# Shaping a minibinder for a Treponema PTS EIIA component

The target is the ascorbate-specific PTS system EIIA component from Treponema: MLSDFILEHKTFLLQADAVTWQEAVKKSADLLINVGCALPSYYEAILDAVKEYGPYFVIAPGIAMPHARPEQGALKLGYSLVCLKKPVFFGHKVNDPVDVILCIAAPDKKALNEQAIIEVMTLFDSDKALSGLRNAKTENDLRQIFRISKGENA

The starting design is an 86-residue helical minibinder: MSREEALEEVEELIEEWERKMSGDDEESVSEAIDLGEEIIGRLFKMLEEEDDDGEISDNLVRLIARVQDKELERLRELLEERRRRQ

Folding the sequences together gives this model.
């Protein structure tokens, strides 16, 4: 589901540049906004959540999963992937710096918590997939990485 | 609220979180994910209020890592259970 969405809708940036975590999050959110999964206000909601709660969605070394509450501008279930050439700092004392960013928009809490978050965690549970994402340069590279991830979890 | 009282509240939330994470039903796990985000947010807030890297800051960092690691481990288990049911 996650991999099919990203490939079908082209919601990925490989070897991307960002100087700040806000810029990286914006790139990931814009991919979802551009395909109709979120409103522009969803990006602002993610920034506001970090101001209020800290970088809670930096979930593992080098990995961030930006999201806000569904009622804050998420329209449809969607995923975007931004892999950075140089990592950025979110302010997470354990997991910084971050070079893999997977933004989630979900239309309700059930879709977010019972589907989307679990799918993202499955992808990042594969050391091979994660290493591949950091080195991927083309869409075909990404297809191969997702194929490996499905094989390890089948 | 004192720092000791805030930490006690977070510890109570962690106990509730652990119980919900142990549940087999999707609603209990969904509630646990929401509670985990609240717990992590509170811990980061307390960490931000520390002026330097002392024993208290180190303990807060370890607690954040522990909560996130336990949640990840449980979600892996749930995914494996879903695959077996298919």

The binder meets the target with its second and third helices. One side of the target site is made of loops, including the stretch from Gly54 to Tyr56 and the one from His92 to Val94. The other is a helical surface, where Ile117, Ile118 and Met121 lie between polar residues such as Asn113, Glu114 and Asp125.

All structures and binding effects here are model predictions, so experiments could tell a different story. Each variant is built on and compared with the best design so far, called the template.

## Helix 2 beside the target's tyrosines

The first replacement is E37K. Binder Glu37 rests against target Tyr56 and hydrogen-bonds to His67. Computed binding rises sharply, and this variant becomes the template. Lys37 gives up the hydrogen bond but lies against both Tyr53 and Tyr56. A lysine's long hydrocarbon stem and positive tip both suit aromatic rings, which probably explains the gain.

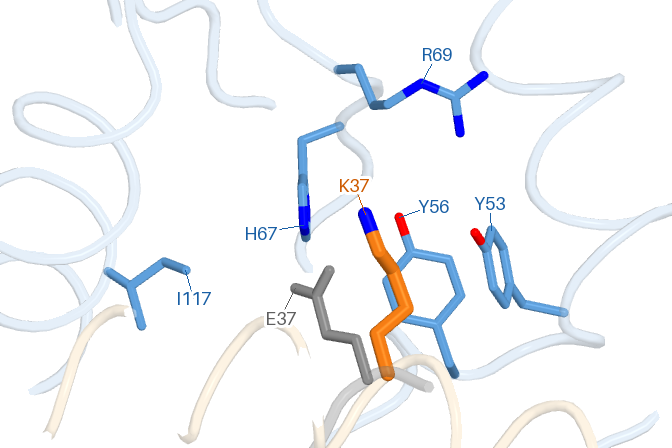
E37K, with the old side chain in gray, the new one in orange, and target residues including Tyr53, Tyr56 and His67 in blue. Each close-up shows one of several predicted models, with close polar atoms joined by dashes; the discussion ignores those that don't recur across predictions.

One turn along the helix, G41E puts a side chain on a glycine that only grazes target Tyr53. The result is a large drop in computed binding, with no reliable pose for the complex. There are no new contacts to inspect, but the position may simply have little room.

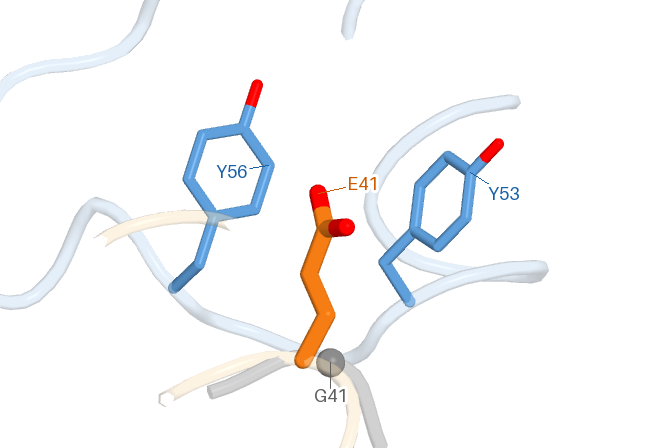
G41E with target Tyr53 and Tyr56.

## Charges at the rim

K45R and R76K come as a pair. Binder Lys45 hardly reaches target Glu52, while Arg76, on helix 3, forms a salt bridge with Asp125. Computed binding holds about steady, and the template stays. Arg45 hydrogen-bonds to the Glu52 backbone, and Lys76 lies against Asp125 with the salt bridge intact. Both replacements conserve charge, which may be why so little changes.

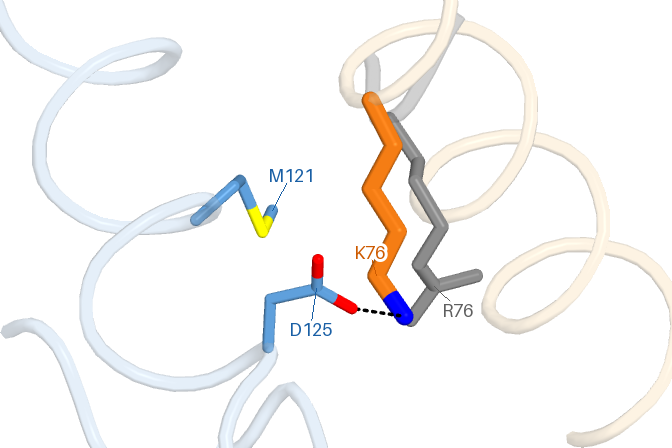
R76K, from the paired variant, with target Met121 and Asp125.

The next variant makes R76K alone, again replacing the arginine paired with target Asp125. Computed binding is essentially unchanged, so it is not adopted. Lys76 keeps the bridge, and binder Ile33 picks up a contact with Ile117. Either basic side chain seems adequate here.

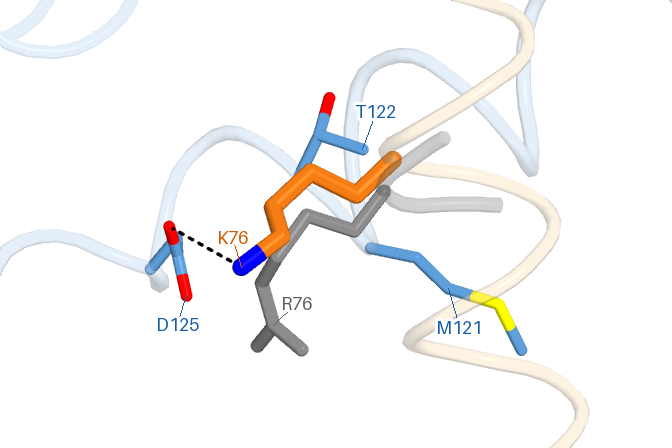
R76K alone, with target Met121, Thr122 and Asp125.

## The hydrophobic middle

I40S and L75V change binder Ile40, which sits on target Tyr56, and Leu75, which sits on Met121. Computed binding falls a long way. Ser40 still touches Tyr56, and Val75 touches Ile118 as well as Met121, so no partner is lost. Smaller side chains may fill the space less well, and serine is polar, but the two effects cannot be separated.

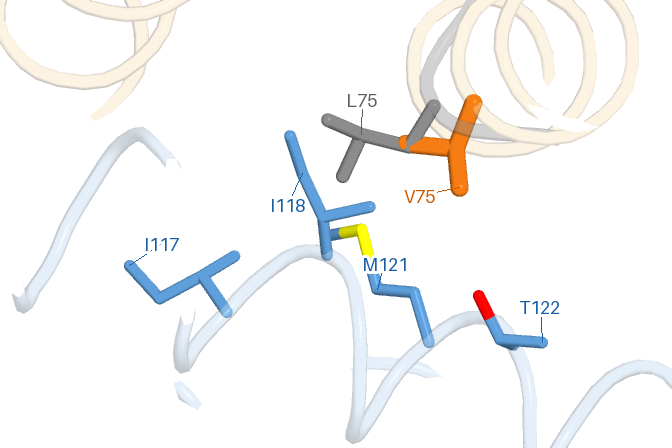
L75V with target Ile117, Ile118, Met121 and Thr122.

L75I changes the same leucine over Met121, this time alongside E80R, which replaces a binder glutamate close to the like-charged target Asp125. Computed binding goes down. Ile75 contacts Ile118 and Met121, Arg80 finds no lasting partner, and binder Arg82 loses its hydrogen bond to the Glu114 backbone. Valine and isoleucine both branch near the backbone and could fit this helical position less well than leucine, though neither is tested alone.

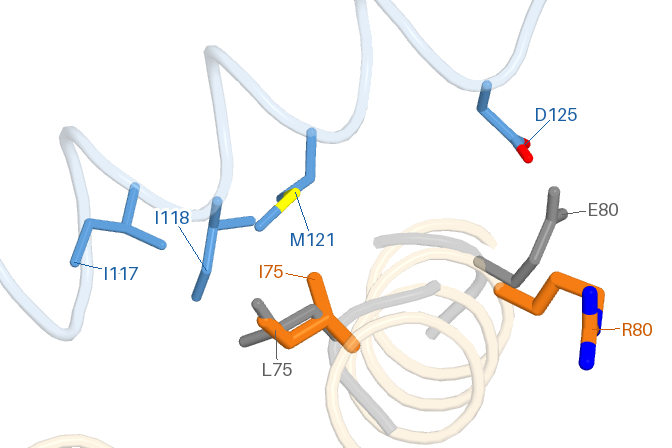
L75I and E80R with target Ile117, Ile118, Met121 and Asp125.

## Facing the target's loops

G41W and F44V act on neighboring turns of helix 2. Binder Gly41 just brushes target Tyr53, and Phe44 lies against Gly54, Pro55 and His92. Here computed binding drops steeply, and the model cannot place the binder with confidence. Tryptophan may crowd position 41, as glutamate may have, while valine probably cannot cover the surface that the phenyl ring does. Either could be responsible.

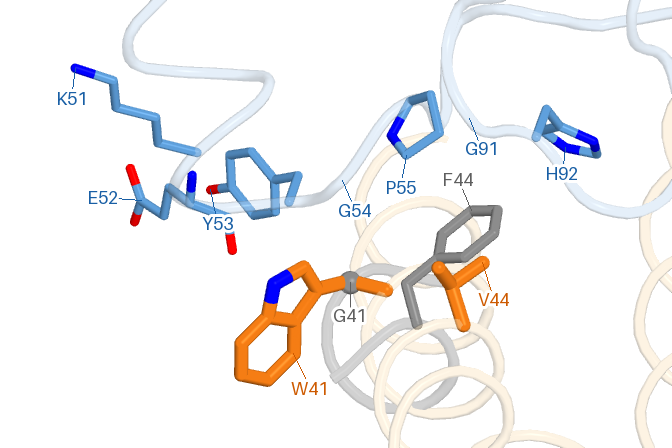
G41W and F44V with target Tyr53, Gly54, Pro55 and His92.

L47K replaces a binder leucine resting on target Lys93, and R76M replaces the arginine bridging to Asp125. Together they send computed binding far down and leave no trustworthy pose. Electrostatics offers a plausible reading: Lys47 would bring positive charge near Lys93, and Met76 cannot form a salt bridge.

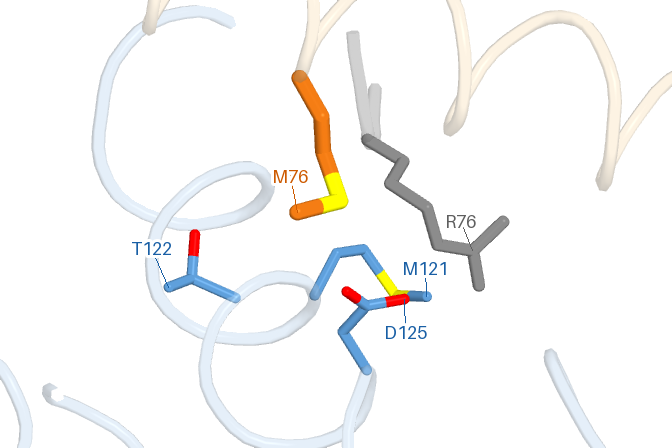
R76M with target Met121, Thr122 and Asp125.

## The end of helix 3 and the patch around Tyr56

R83A shortens a binder arginine that, in this template, makes only glancing contact with target Thr122 and Ser149. Computed binding declines. Ala83 has no steady contact with the target. Such light contacts hardly explain the loss, though the arginine's charge may help at a distance, with Asp125 in the vicinity.

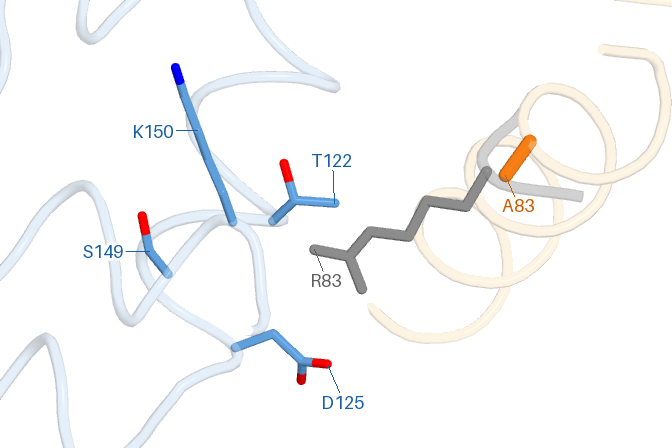
R83A with target Thr122, Asp125 and Ser149.

Back on helix 2, K37E and I40L change the lysine lying on target Tyr53 and Tyr56 and the isoleucine on Tyr56. This variant has lower computed binding than the template. Glu37 regains the His67 hydrogen bond but leaves Tyr53, and Leu40 stays on Tyr56. Binder Phe44 now touches Tyr56 too, while Ala65 loses Val94. Undoing E37K is the likely cause, given its effect alone, and leucine's own contribution is unclear.

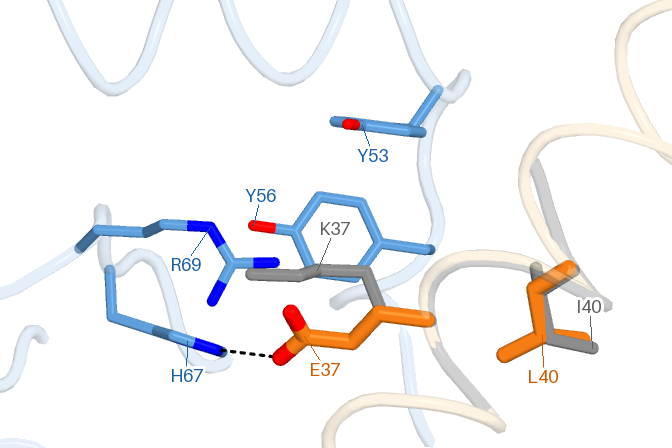
K37E and I40L with target Tyr53, Tyr56 and His67.

R82E reverses the charge of a binder arginine that hydrogen-bonds to the backbone of target Glu114. Down goes computed binding. Glu82 makes no stable contact, presumably because it cannot donate that hydrogen bond and is repelled by the acidic Glu114.

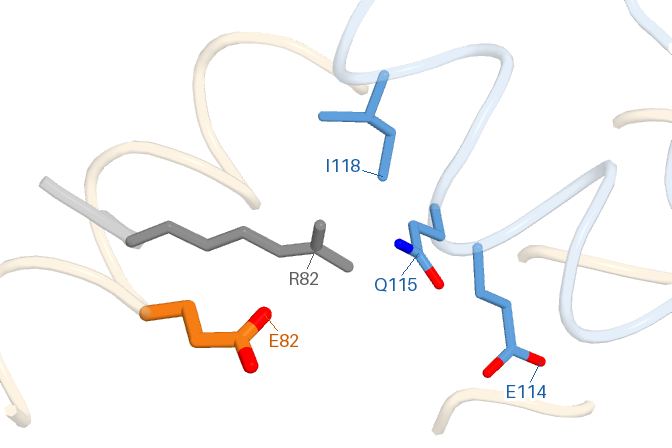
R82E with target Glu114, Gln115 and Ile118.

## Around Met121 and Asp125

I40V and L79A trim binder Ile40, on target Tyr56, and Leu79, on Met121 and Thr122. Computed binding goes up, and both replacements enter the template. Val40 stays on Tyr56, while Ala79 only skims Ile118 and Thr122. Binder Arg76 gains a hydrogen bond to the Phe124 backbone, and Gln68 loses one to the Val58 backbone. Less bulk may let helix 3 settle differently against the target, but neither replacement can take the credit alone.

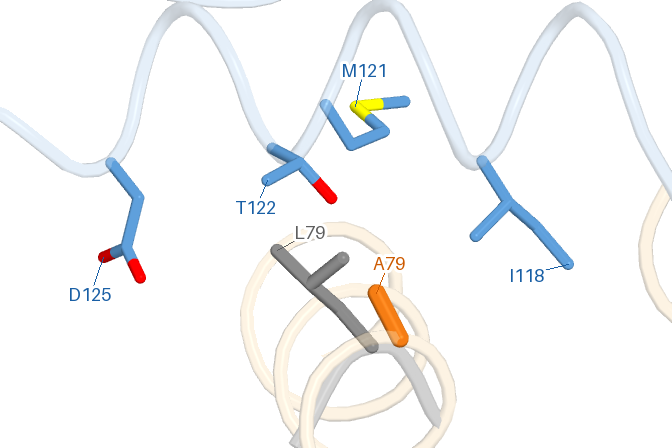
L79A with target Ile118, Met121, Thr122 and Asp125.

R76K and E80R are now combined. In this template, binder Arg76 lies against target Met121 and Asp125, bridges to Asp125, and hydrogen-bonds to the backbones of Met121 and Phe124. Glu80 has no steady partner. Computed binding climbs again, making this the new template.

Lys76 still rests on Met121 and Asp125, but the salt bridge passes to Arg80. Binder Arg82 also gains contact with Ile118, and Arg83 lies against Thr122 and hydrogen-bonds to it. The extra positive charge near Asp125 is a reasonable explanation. Context seems to matter, though: R76K alone was neutral earlier, and Arg80 found no partner in the variant containing Ile75 and Leu79.

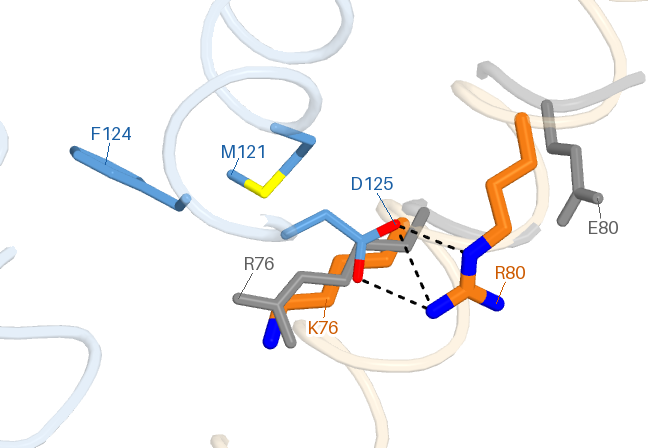
R76K and E80R with target Met121, Phe124 and Asp125.

L72V shortens another binder leucine that sits on target Met121. Computed binding barely moves, and the template is retained. Val72 touches both Ile59 and Met121, and binder Leu47 regains Lys93. This position appears to accept either hydrophobic side chain.

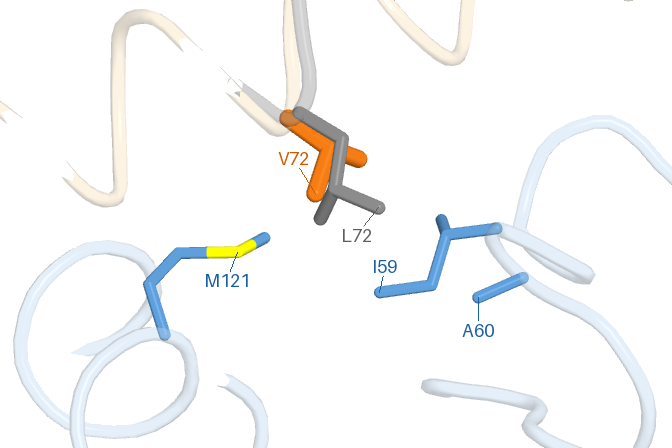
L72V with target Ile59, Ala60 and Met121.

## Along the histidine loop

F44I replaces the binder ring lying on target Gly54, Pro55 and His92, while A79F enlarges the alanine that lightly meets Ile118, Met121 and Thr122. The pair brings a large fall in computed binding. Ile44 keeps only Pro55, and Phe79 presses on Ile118 and Thr122.

Other contacts shift as well. Binder Val61, Ala65 and Lys76 lose Lys93, Val94 and Met121 respectively, while Leu47 and Ile64 pick up Lys93 and Val94, and Lys45 bonds to the Lys51 backbone. The binder seems to sit differently, perhaps from lost coverage at 44, added bulk at 79, or both.

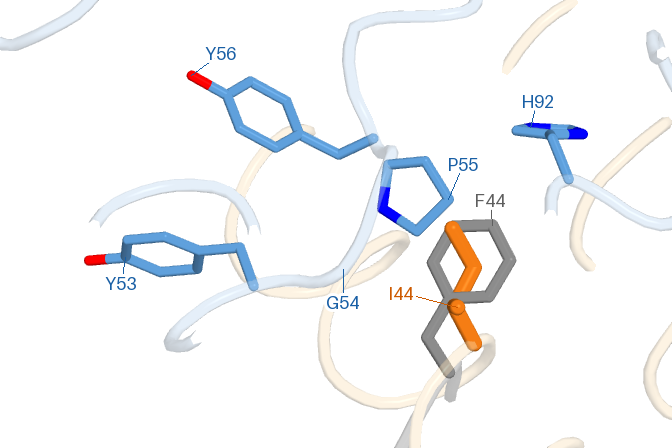
F44I with target Gly54, Pro55, Tyr56 and His92.

K45R and I64V alter binder Lys45, which has no steady target contact, and Ile64, which only grazes His92. Computed binding stays about level, and neither is kept. Arg45 again reaches the Glu52 backbone, and Val64 remains at the fringe of His92. Binder Ser30 and Ala79 gain contacts with Asn113 and Ile118. Both edited positions are peripheral, which likely accounts for the small effect.

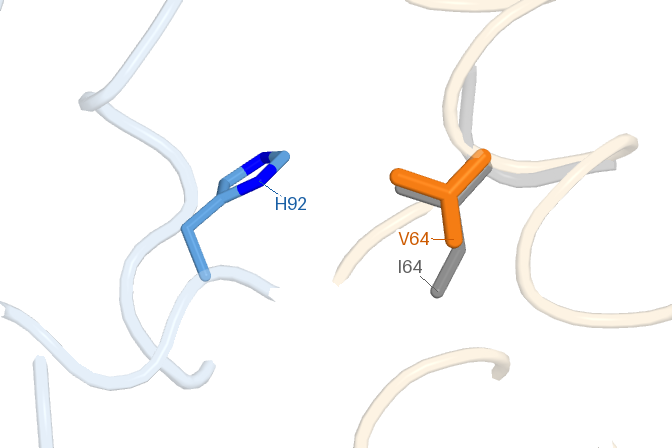
I64V with target His92.

## What this target wants

The best design carries E37K, I40V, R76K, L79A and E80R. Its computed binding is far above the starting design's, and its interface is predicted with confidence.

Its sequence is: MSREEALEEVEELIEEWERKMSGDDEESVSEAIDLGKEIVGRLFKMLEEEDDDGEISDNLVRLIARVQDKELERLKELARERRRRQ

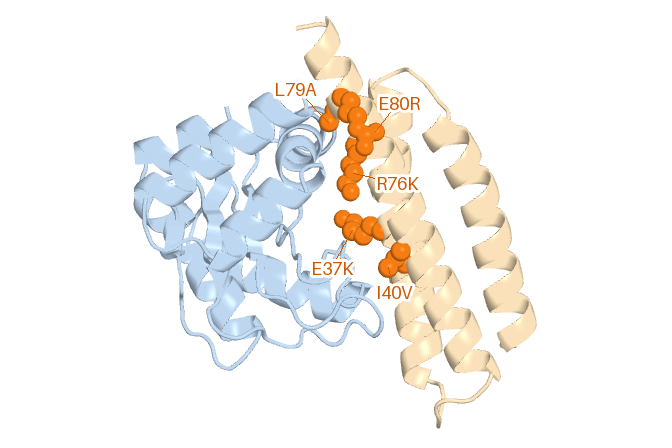
The final complex, with the target in pale blue, the binder in pale orange, and side chains that differ from the start as orange spheres.

On the loop side, the predictions favor lysine at binder position 37 against target Tyr53 and Tyr56, the clearest gain from a single replacement. The best design pairs it with a compact hydrophobic residue at 40, glycine at 41 and phenylalanine at 44 over Gly54, Pro55 and His92.

On the helical side, they favor leucine at 75 on Ile118 and Met121, leucine or valine at 72, and a small residue at 79. Basic side chains suit the rim: 76 and 80 near Asp125, 82 at Glu114, and 83 by Thr122. Binder Ser30, Asp34 and Gln68 supply polar contacts to Asn113, Lys109 and His92, but are never varied.

The predictions argue against glutamate at 37, 41 or 82 and against trimming Arg83. Evidence from paired replacements is less certain, but it also warns against serine at 40, bulk at 41 or 79, losing the ring at 44, valine or isoleucine at 75, lysine at 47, and an uncharged residue at 76.